User: The target is the ImmA/IrrE family metallo-endopeptidase from Levilactobacillus brevis.

Target sequence: MNRLPNRIRVNGIEYKVKVVKRLEDNDNSLWGISLYKKNTIKIRKGLTNQKQQQTLMHELTHVMFHEMGLDEQADDEKLVNQLGNAFYQLLADNPNLIKMGGINESND

Starting nanobody, numbered sequentially along the chain: EVQLQASGGGLVQAGGSLRLSCAASGRTDDLQAYAWFRQAPGKEREFVTAISWSGANTSYTDSVKGRFTISRDNAKNTVYLEMNSLKPEDTAVYYCATALRFYKDRVYREKSYQYWGQGTQVTVSS

Structure prediction before any mutation:
């Protein structure tokens, strides 16, 4: 079962989420990347579900900073990694947080 | 599948100025980092400067700070290097490079960059 959404709206902008077979630079395999000009997030195939979810939160943190106009922060990979992991863990530990406003898929 | 074309080099007297250009073509939409490196005769290639796609982060090697300025024009897929107060030790082939991701703490590494231009010669006479 695919646990990743295929679309996410961030600050009013819809991003496509694509799972791709290859995602590399010369030095390291990349697990994910955010492409602001294309409104697209790519996540590498072949990761565990938890690693894909964690990677998605990392890339969403990039996107949130960028769409807020905070590109200095969006370009800071260390900051994004720490904050993305914190967001992932916050949501994983607190499932009731999502239910706080009564919003779910059926309301859409 | 990205090609880089560096241009703008030449011969200049010490104290002079040059502007280098690096035009990217091909699949450029994914690129998030641009850099300039240089290689003097008989020396290892060295980092000069880098800029993120957004322009929000720049980095300079110490020997060029205050004299060189990197900039980018994302609409033209072109990065520039403005070089002022040139010195004979700036004589080198200047290479532009680009990558999919900006690594703020690793901008100086050649291995951070996936695509490289053929270089343009800068010669500074005393």
């Amino acid at each position: 079962m695919n646990r990743l959404p295929n679309r996410i709206r961030v600050n009013g902008i819809e991003y496509k989420v694509k799972v791709v077979k290859r995602l590399e630079d010369n030095d390291n395999s990349l697990w994910g990347i955010s492409l602001y000009k294309k409104n697209t997030i790519k996540i590498r195939k072949g990761l565990t579900n938890q690693k894909q979810q964690q990677t998605l939160m990392h890339e969403l943190t990039h996107v949130m900073f960028h769409e807020m106009g905070l590109d200095e922060q969006a370009d800071d990979e260390k900051l994004v990694n720490q904050l993305g992991n914190a967001f992932y863990q916050l949501l994983a530990d607190n499932p009731n947080l999502i239910k706080m406003g009564g919003i779910n898929e059926s309301n859409d | 599948e990205v090609q880089l074309q560096a241009s703008g080099g030449g011969l200049v007297q010490a104290g002079g100025s040059l502007r280098l250009s690096c035009a990217a073509s091909g699949r450029t939409d994914d690129l998030q980092a641009y850099a300039w490196f240089r290689q003097a005769p008989g020396k290892e290639r060295e980092f000069v400067t880098a800029i993120s796609w957004s322009g929000a982060n720049t980095s300079y090697t110490d020997s060029v700070k205050g004299r060189f300025t990197i900039s980018r024009d994302n609409a033209k897929n072109t990065v520039y290097l403005e070089m002022n107060s040139l010195k004979p030790e700036d004589t080198a082939v200047y290479y532009c490079a680009t990558a999919l991701r900006f690594y703020k703490d690793r901008v100086y590494r050649e291995k951070s960059y996936q695509y490289w231009g053929q270089g343009t010669q800068v010669t500074v006479s005393s």

Expert: All structures and outcomes here are computed, so experiments might tell a different story.

User: What happens when the nanobody takes S52->M in CDR2 with Y103->L, R109->K and Q114->P in CDR3?

Expert: This variant underperforms the starting design in silico. Neither is placed reliably on the target, so contacts cannot explain the difference. The start remains the template.

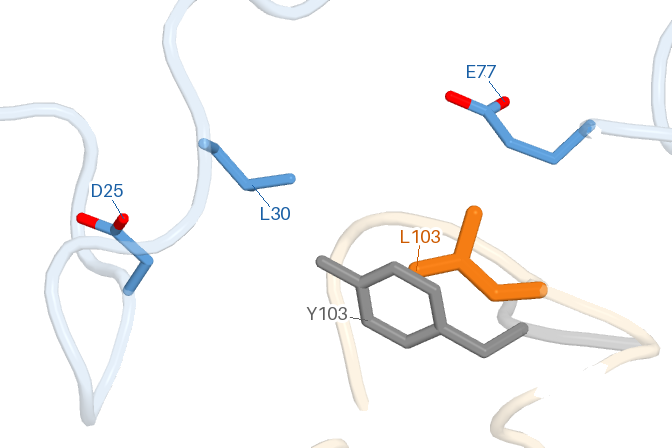
Y103->L near target D25, L30 and E77, with the old side chain gray, the new one orange and target residues blue. In every panel, a dashed line is a polar contact in that particular model; some don't hold up in repeat predictions, and the text doesn't count them.

User: What about D30->P in CDR1, plus L100->D, K104->D and Y113->F in CDR3?

Expert: The modelled interface deteriorates. CDR3 becomes more acidic, but the binding position is uncertain and no single replacement can be blamed.

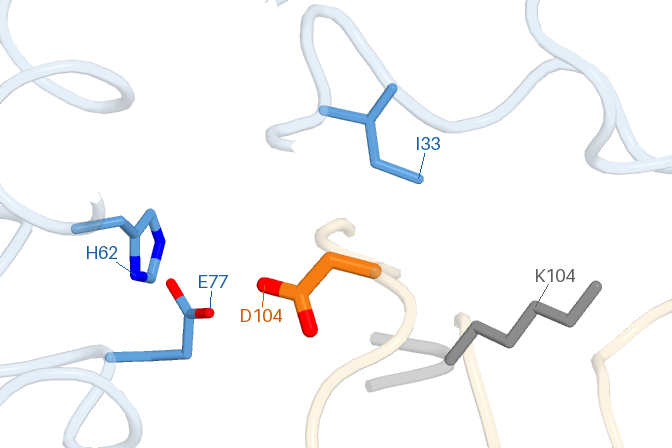
K104->D near target I33, H62 and E77, with the old binder overlaid on the new pose.

User: And Q114->L alone?

Expert: It performs about like the template in silico. Trading an amide for a hydrophobic side chain leaves the docking unresolved, and it is not kept.

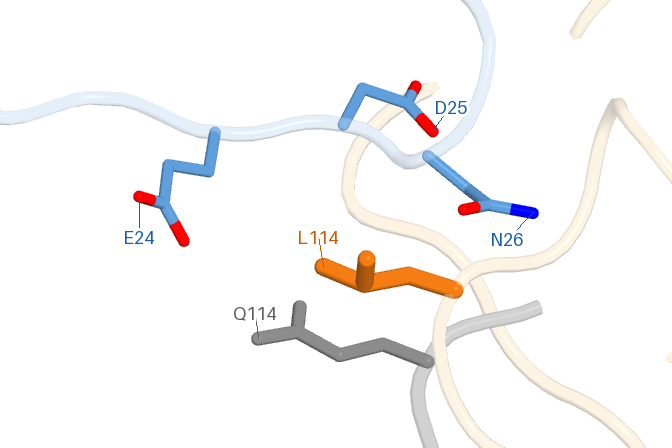
Q114->L near target E24, D25 and N26.

User: How does D30->E fare with S52->V, W53->L and N57->T in CDR2?

Expert: The combination is predicted to destabilize the complex. It reshapes much of CDR2, though there are no dependable contacts to show why that might matter.

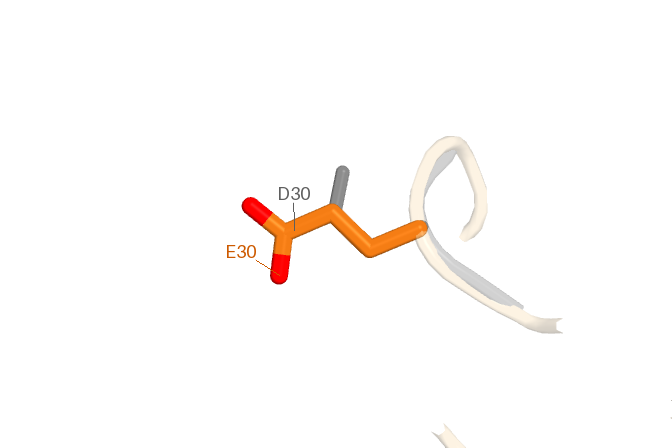
D30->E, with the old binder overlaid on the new pose and no target residue close enough to draw.

User: What does R109->N do?

Expert: The prediction hardly moves. Removing this CDR3 charge does not settle the nanobody's position, so the template stands.

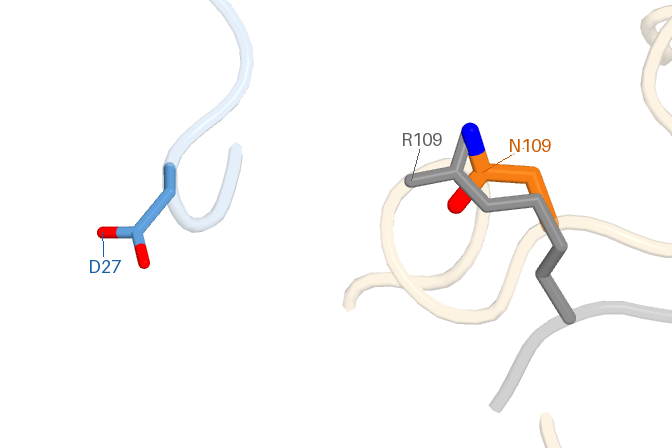
R109->N near target D27.

User: And D29->Y in CDR1?

Expert: The modelled interface deteriorates. An aromatic ring displaces a small acid, but the model is too unsure of the fit to offer a cause.

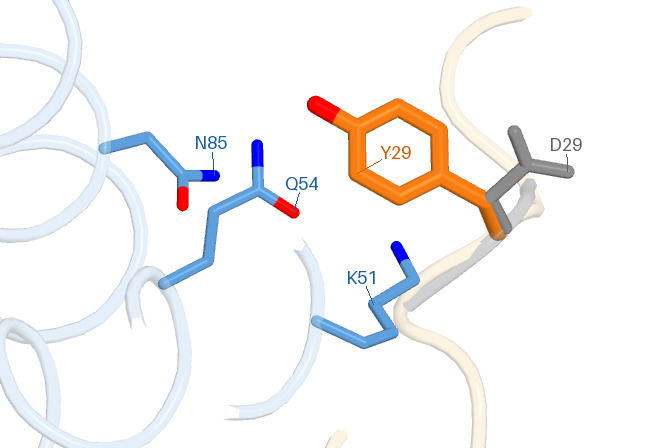
D29->Y near target K51, Q54 and N85, with the old binder overlaid on the new pose.

User: How about R101->Y in CDR3?

Expert: Tyrosine underperforms arginine in silico. The positive charge is gone, though neither design reveals a trustworthy partner for it.

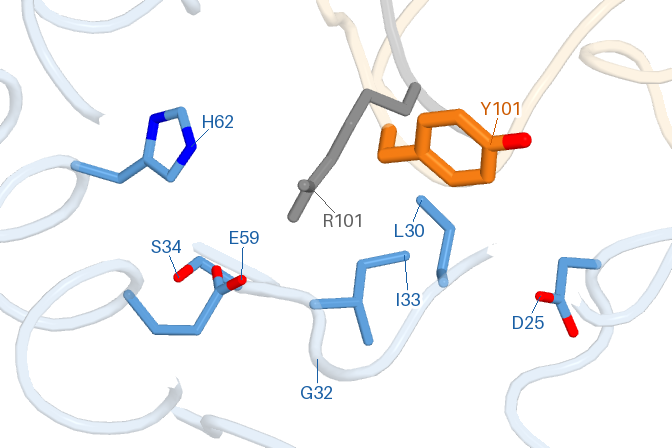
R101->Y near target residues including I33, E59 and H62.

User: Suppose A56->G in CDR2 comes with L100->Y, K104->P and Q114->V?

Expert: Together they are predicted to destabilize the complex. Glycine loosens a backbone and proline constrains it, but their effects cannot be separated, and placement stays doubtful.

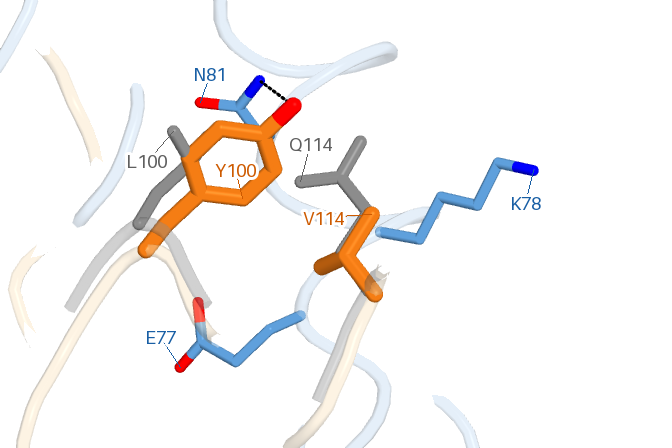
Q114->V and L100->Y near target E77, K78 and N81, with the old binder overlaid on the new pose.

User: What about R101->P?

Expert: In silico, it underperforms the template. Proline removes both the charge and the backbone NH, though no reliable contacts tie the result to either.

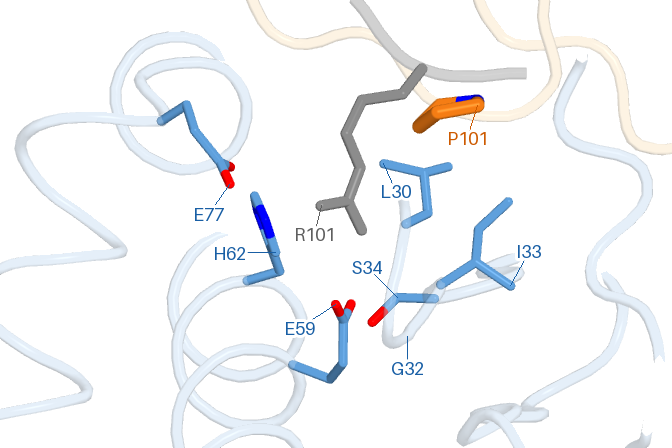
R101->P near target residues including I33, E59 and H62.

User: And S54->T in CDR2 with R101->G?

Expert: The modelled interface is essentially unchanged, and the pair is not kept. With docking still uncertain, losing the arginine does not always carry a visible cost.

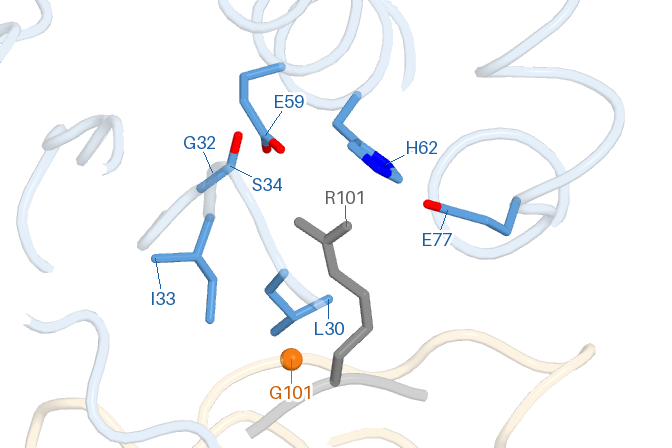
R101->G near target residues including I33, E59 and H62.

User: What comes of S54->D?

Expert: This acid in CDR2 is predicted to destabilize the complex. No convincing binding mode emerges to explain why, and the start is still the template.

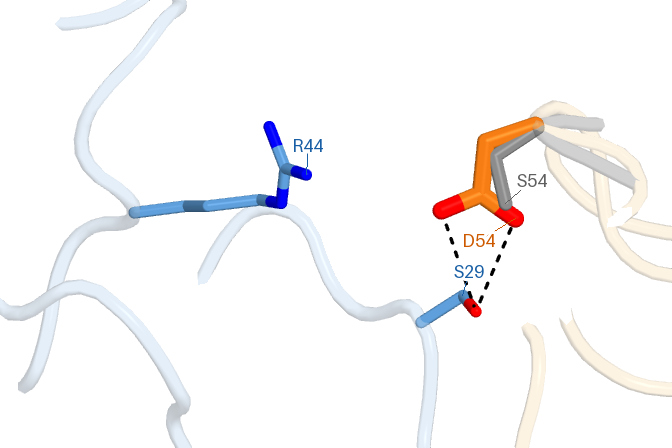
S54->D near target S29 and R44, with the old binder overlaid on the new pose.

User: And S52->K?

Expert: The modelled interface improves. With serine, the nanobody has no settled position; with lysine it docks credibly, and K52 forms a salt bridge to target D75. A long, positively charged side chain can reach a carboxylate in a way serine cannot, which plausibly anchors CDR2. This variant becomes the template.

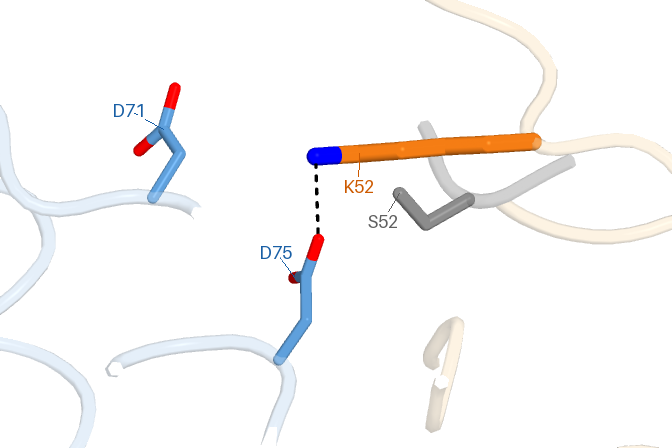
S52->K near target D71 and D75.

User: On that template, what do R27->K in CDR1, S54->N, Y113->F and Q114->L do?

Expert: The variant outperforms it in silico. Position 27 gives up its salt bridge to target E24, while N54 and F113, at positions that lacked stable contacts, just brush target H66 and N26 respectively. Q114 rests against target D25 and L30 and hydrogen-bonds through its backbone to N26; L114 simply rests against D25 and N26.

Elsewhere, CDR1 gains a salt bridge from D30 to target K42, and hydrogen bonds from the L31 backbone to target K37 and from Q32 to the target S34 backbone. Binder K104 stops leaning on target E72 and D76, and binder Y115 loses its hydrogen bond to the target E24 backbone. The CDR1 gains may outweigh the losses, but no replacement can claim the credit alone. All four are carried forward.

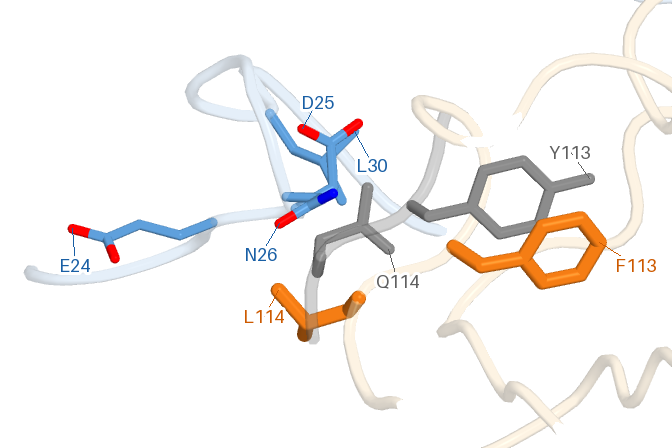
Q114->L and Y113->F near target E24, D25, N26 and L30.

User: What about A99->G in CDR3?

Expert: It is predicted to destabilize the complex severely. A99 has no lasting contact with the target, yet with glycine the docking becomes unreliable. Contacts do not explain this; perhaps the methyl group supports the loop, or glycine makes it too flexible. The template keeps alanine.

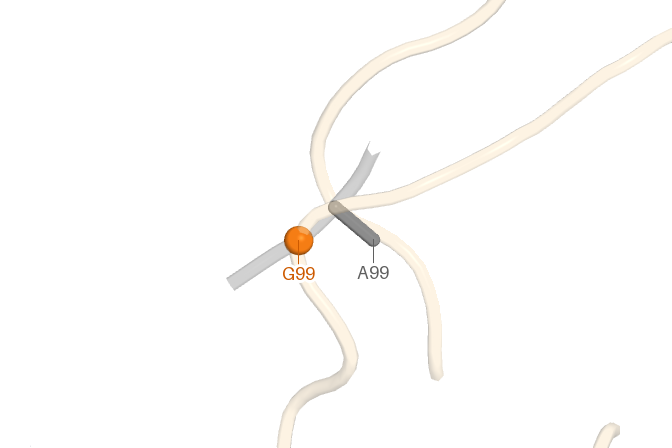
A99->G, with no target residue close enough to draw.

User: And V107->P with F113->Y?

Expert: The modelled interface improves greatly. Neither valine nor proline at 107 engages the target steadily. F113 only grazes target N26, whereas Y113 hydrogen-bonds to it through its backbone, and binder R101 gains a salt bridge to target E77. Since the new hydrogen bond does not use the tyrosine hydroxyl, a better-shaped CDR3 is a reasonable inference, possibly stiffened by proline. The two effects are not separated, and both replacements enter the template.

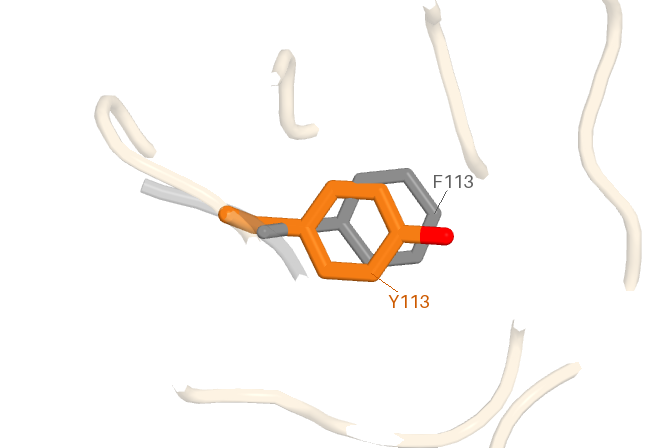
F113->Y, with no target residue close enough to draw.

User: How do A56->N, R101->W, Y113->S and L114->E fare?

Expert: They underperform by a wide margin in silico, and the model can no longer place the nanobody reliably. In the template, A56 sits against target D71, and Y113 and L114 meet the target's D25–N26 loop. R101 forms salt bridges to target E59 and E77, hydrogen-bonds to H62 and the G32 backbone, and lies against I33 and H62. Tryptophan cannot supply that charge, and E114 puts an acid where leucine meets target D25. Either could contribute, but neither is isolated, and the set is dropped.

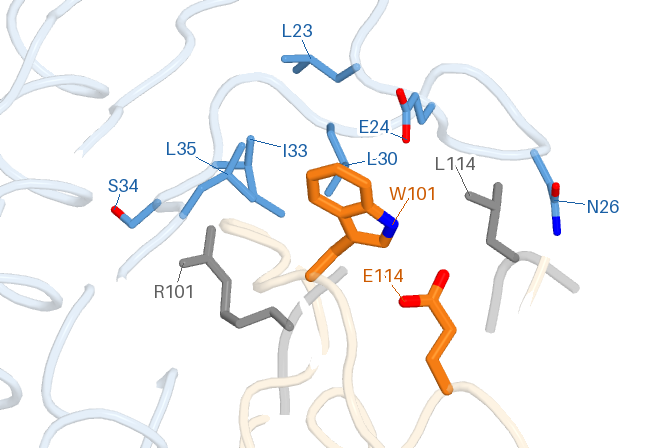
R101->W and L114->E near target residues including E24, N26, I33 and L35.

User: What if K52->S and L114->Q restore those starting residues?

Expert: The modelled interface deteriorates. K52 forms salt bridges to target D71 and D75, whereas serine scarcely reaches D75. Q114 keeps leucine's contacts with target D25 and N26 and adds a backbone hydrogen bond to N26. Binder N57 gains a hydrogen bond to the target D71 backbone and contact with E72, while binder K104 still touches E72 but loses that salt bridge. Given the earlier gain from S52->K alone, the missing lysine is the likelier cause. The template stays.

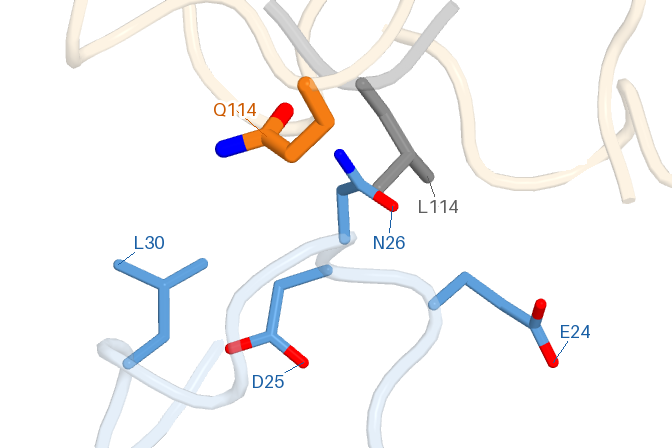
L114->Q near target E24, D25, N26 and L30.

User: And D30->Y with K104->R?

Expert: A large destabilization of the complex is predicted. D30 forms salt bridges to target K38 and K42; tyrosine keeps the contact with L35 and adds one with E24, but cannot pair with the lysines. R104 retains the backbone hydrogen bond to target D75 and touches E72, yet lacks lysine's salt bridge to it. Binder D29 also loses its backbone hydrogen bond to target K37, and R101 its salt bridge to target E77, although N57 gains a hydrogen bond to the target D71 backbone. Lost charge pairing probably matters, but the blame cannot be divided. Neither replacement is kept.

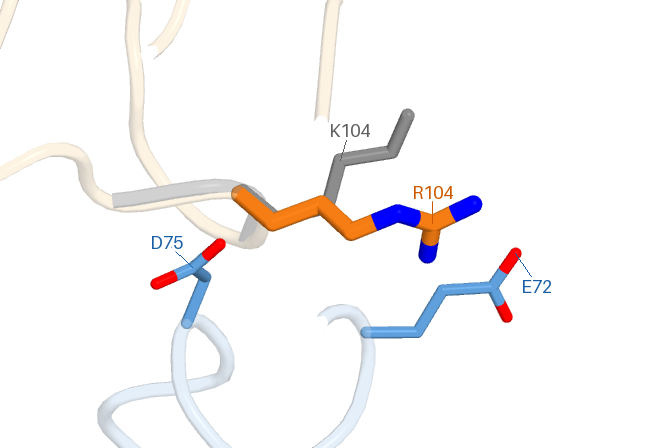
K104->R near target E72 and D75.

User: What about Q32->I in CDR1 with N57->H?

Expert: The modelled interface deteriorates sharply, leaving no dependable docking. In the template, Q32 hydrogen-bonds to the backbone of target S34 and Y36 and lies against L35, while N57 hydrogen-bonds to target D75. Isoleucine has no polar group for those bonds, and histidine's ring may fit less well than the small amide. Either might be responsible, and the template is unchanged.

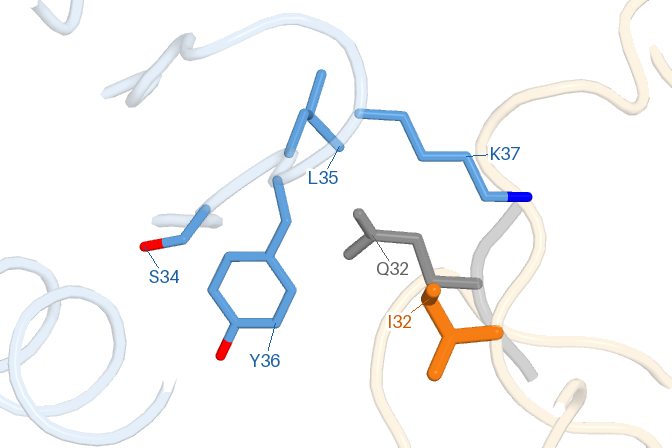
Q32->I near target S34, L35, Y36 and K37.

User: Which design comes out best overall?

Expert: The template from the V107->P, F113->Y variant, which far outperforms the start in silico and has a confidently modelled interface. Relative to the start, it carries R27->K, S52->K, S54->N, V107->P and Q114->L.

Final sequence: EVQLQASGGGLVQAGGSLRLSCAASGKTDDLQAYAWFRQAPGKEREFVTAIKWNGANTSYTDSVKGRFTISRDNAKNTVYLEMNSLKPEDTAVYYCATALRFYKDRPYREKSYLYWGQGTQVTVSS

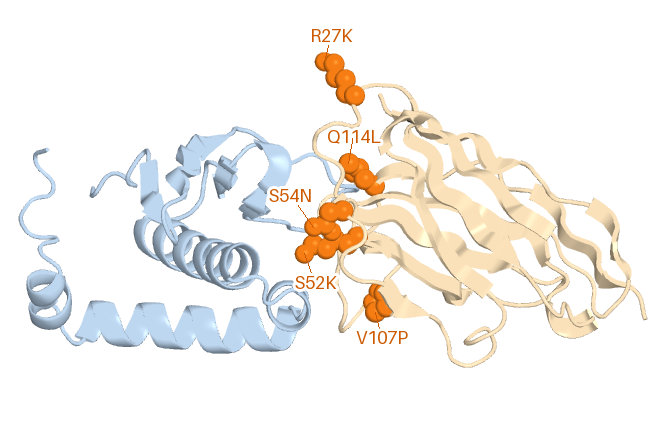
The whole final complex, with the target pale blue, the binder pale orange and side chains that differ from the start as orange spheres.

User: What does this target want from a binder?

Expert: The predictions favor matching charges patch by patch. The target's acidic D71, E72 and D75 suit lysines at binder positions 52 and 104, with K52 the best-supported single replacement. Target E59 and E77 suit arginine at 101, while the basic K38 and K42 suit aspartate at 30.

They also favor hydrogen-bonding amides at binder 32 and 57, facing the target's S34–Y36 backbone and D75. Binder W53 provides nonpolar contact with target Y36 and K37, L100 with I33, F102 with D75 and L114 with the D25–N26 loop. For CDR3 shape, they favor alanine at 99 and the combination of P107 and Y113.

The models argue against glycine at 99 and, from combined replacements only, against removing the charges at 30, 52 or 101, replacing the amides at 32 and 57, or assuming arginine can stand in for lysine at 104.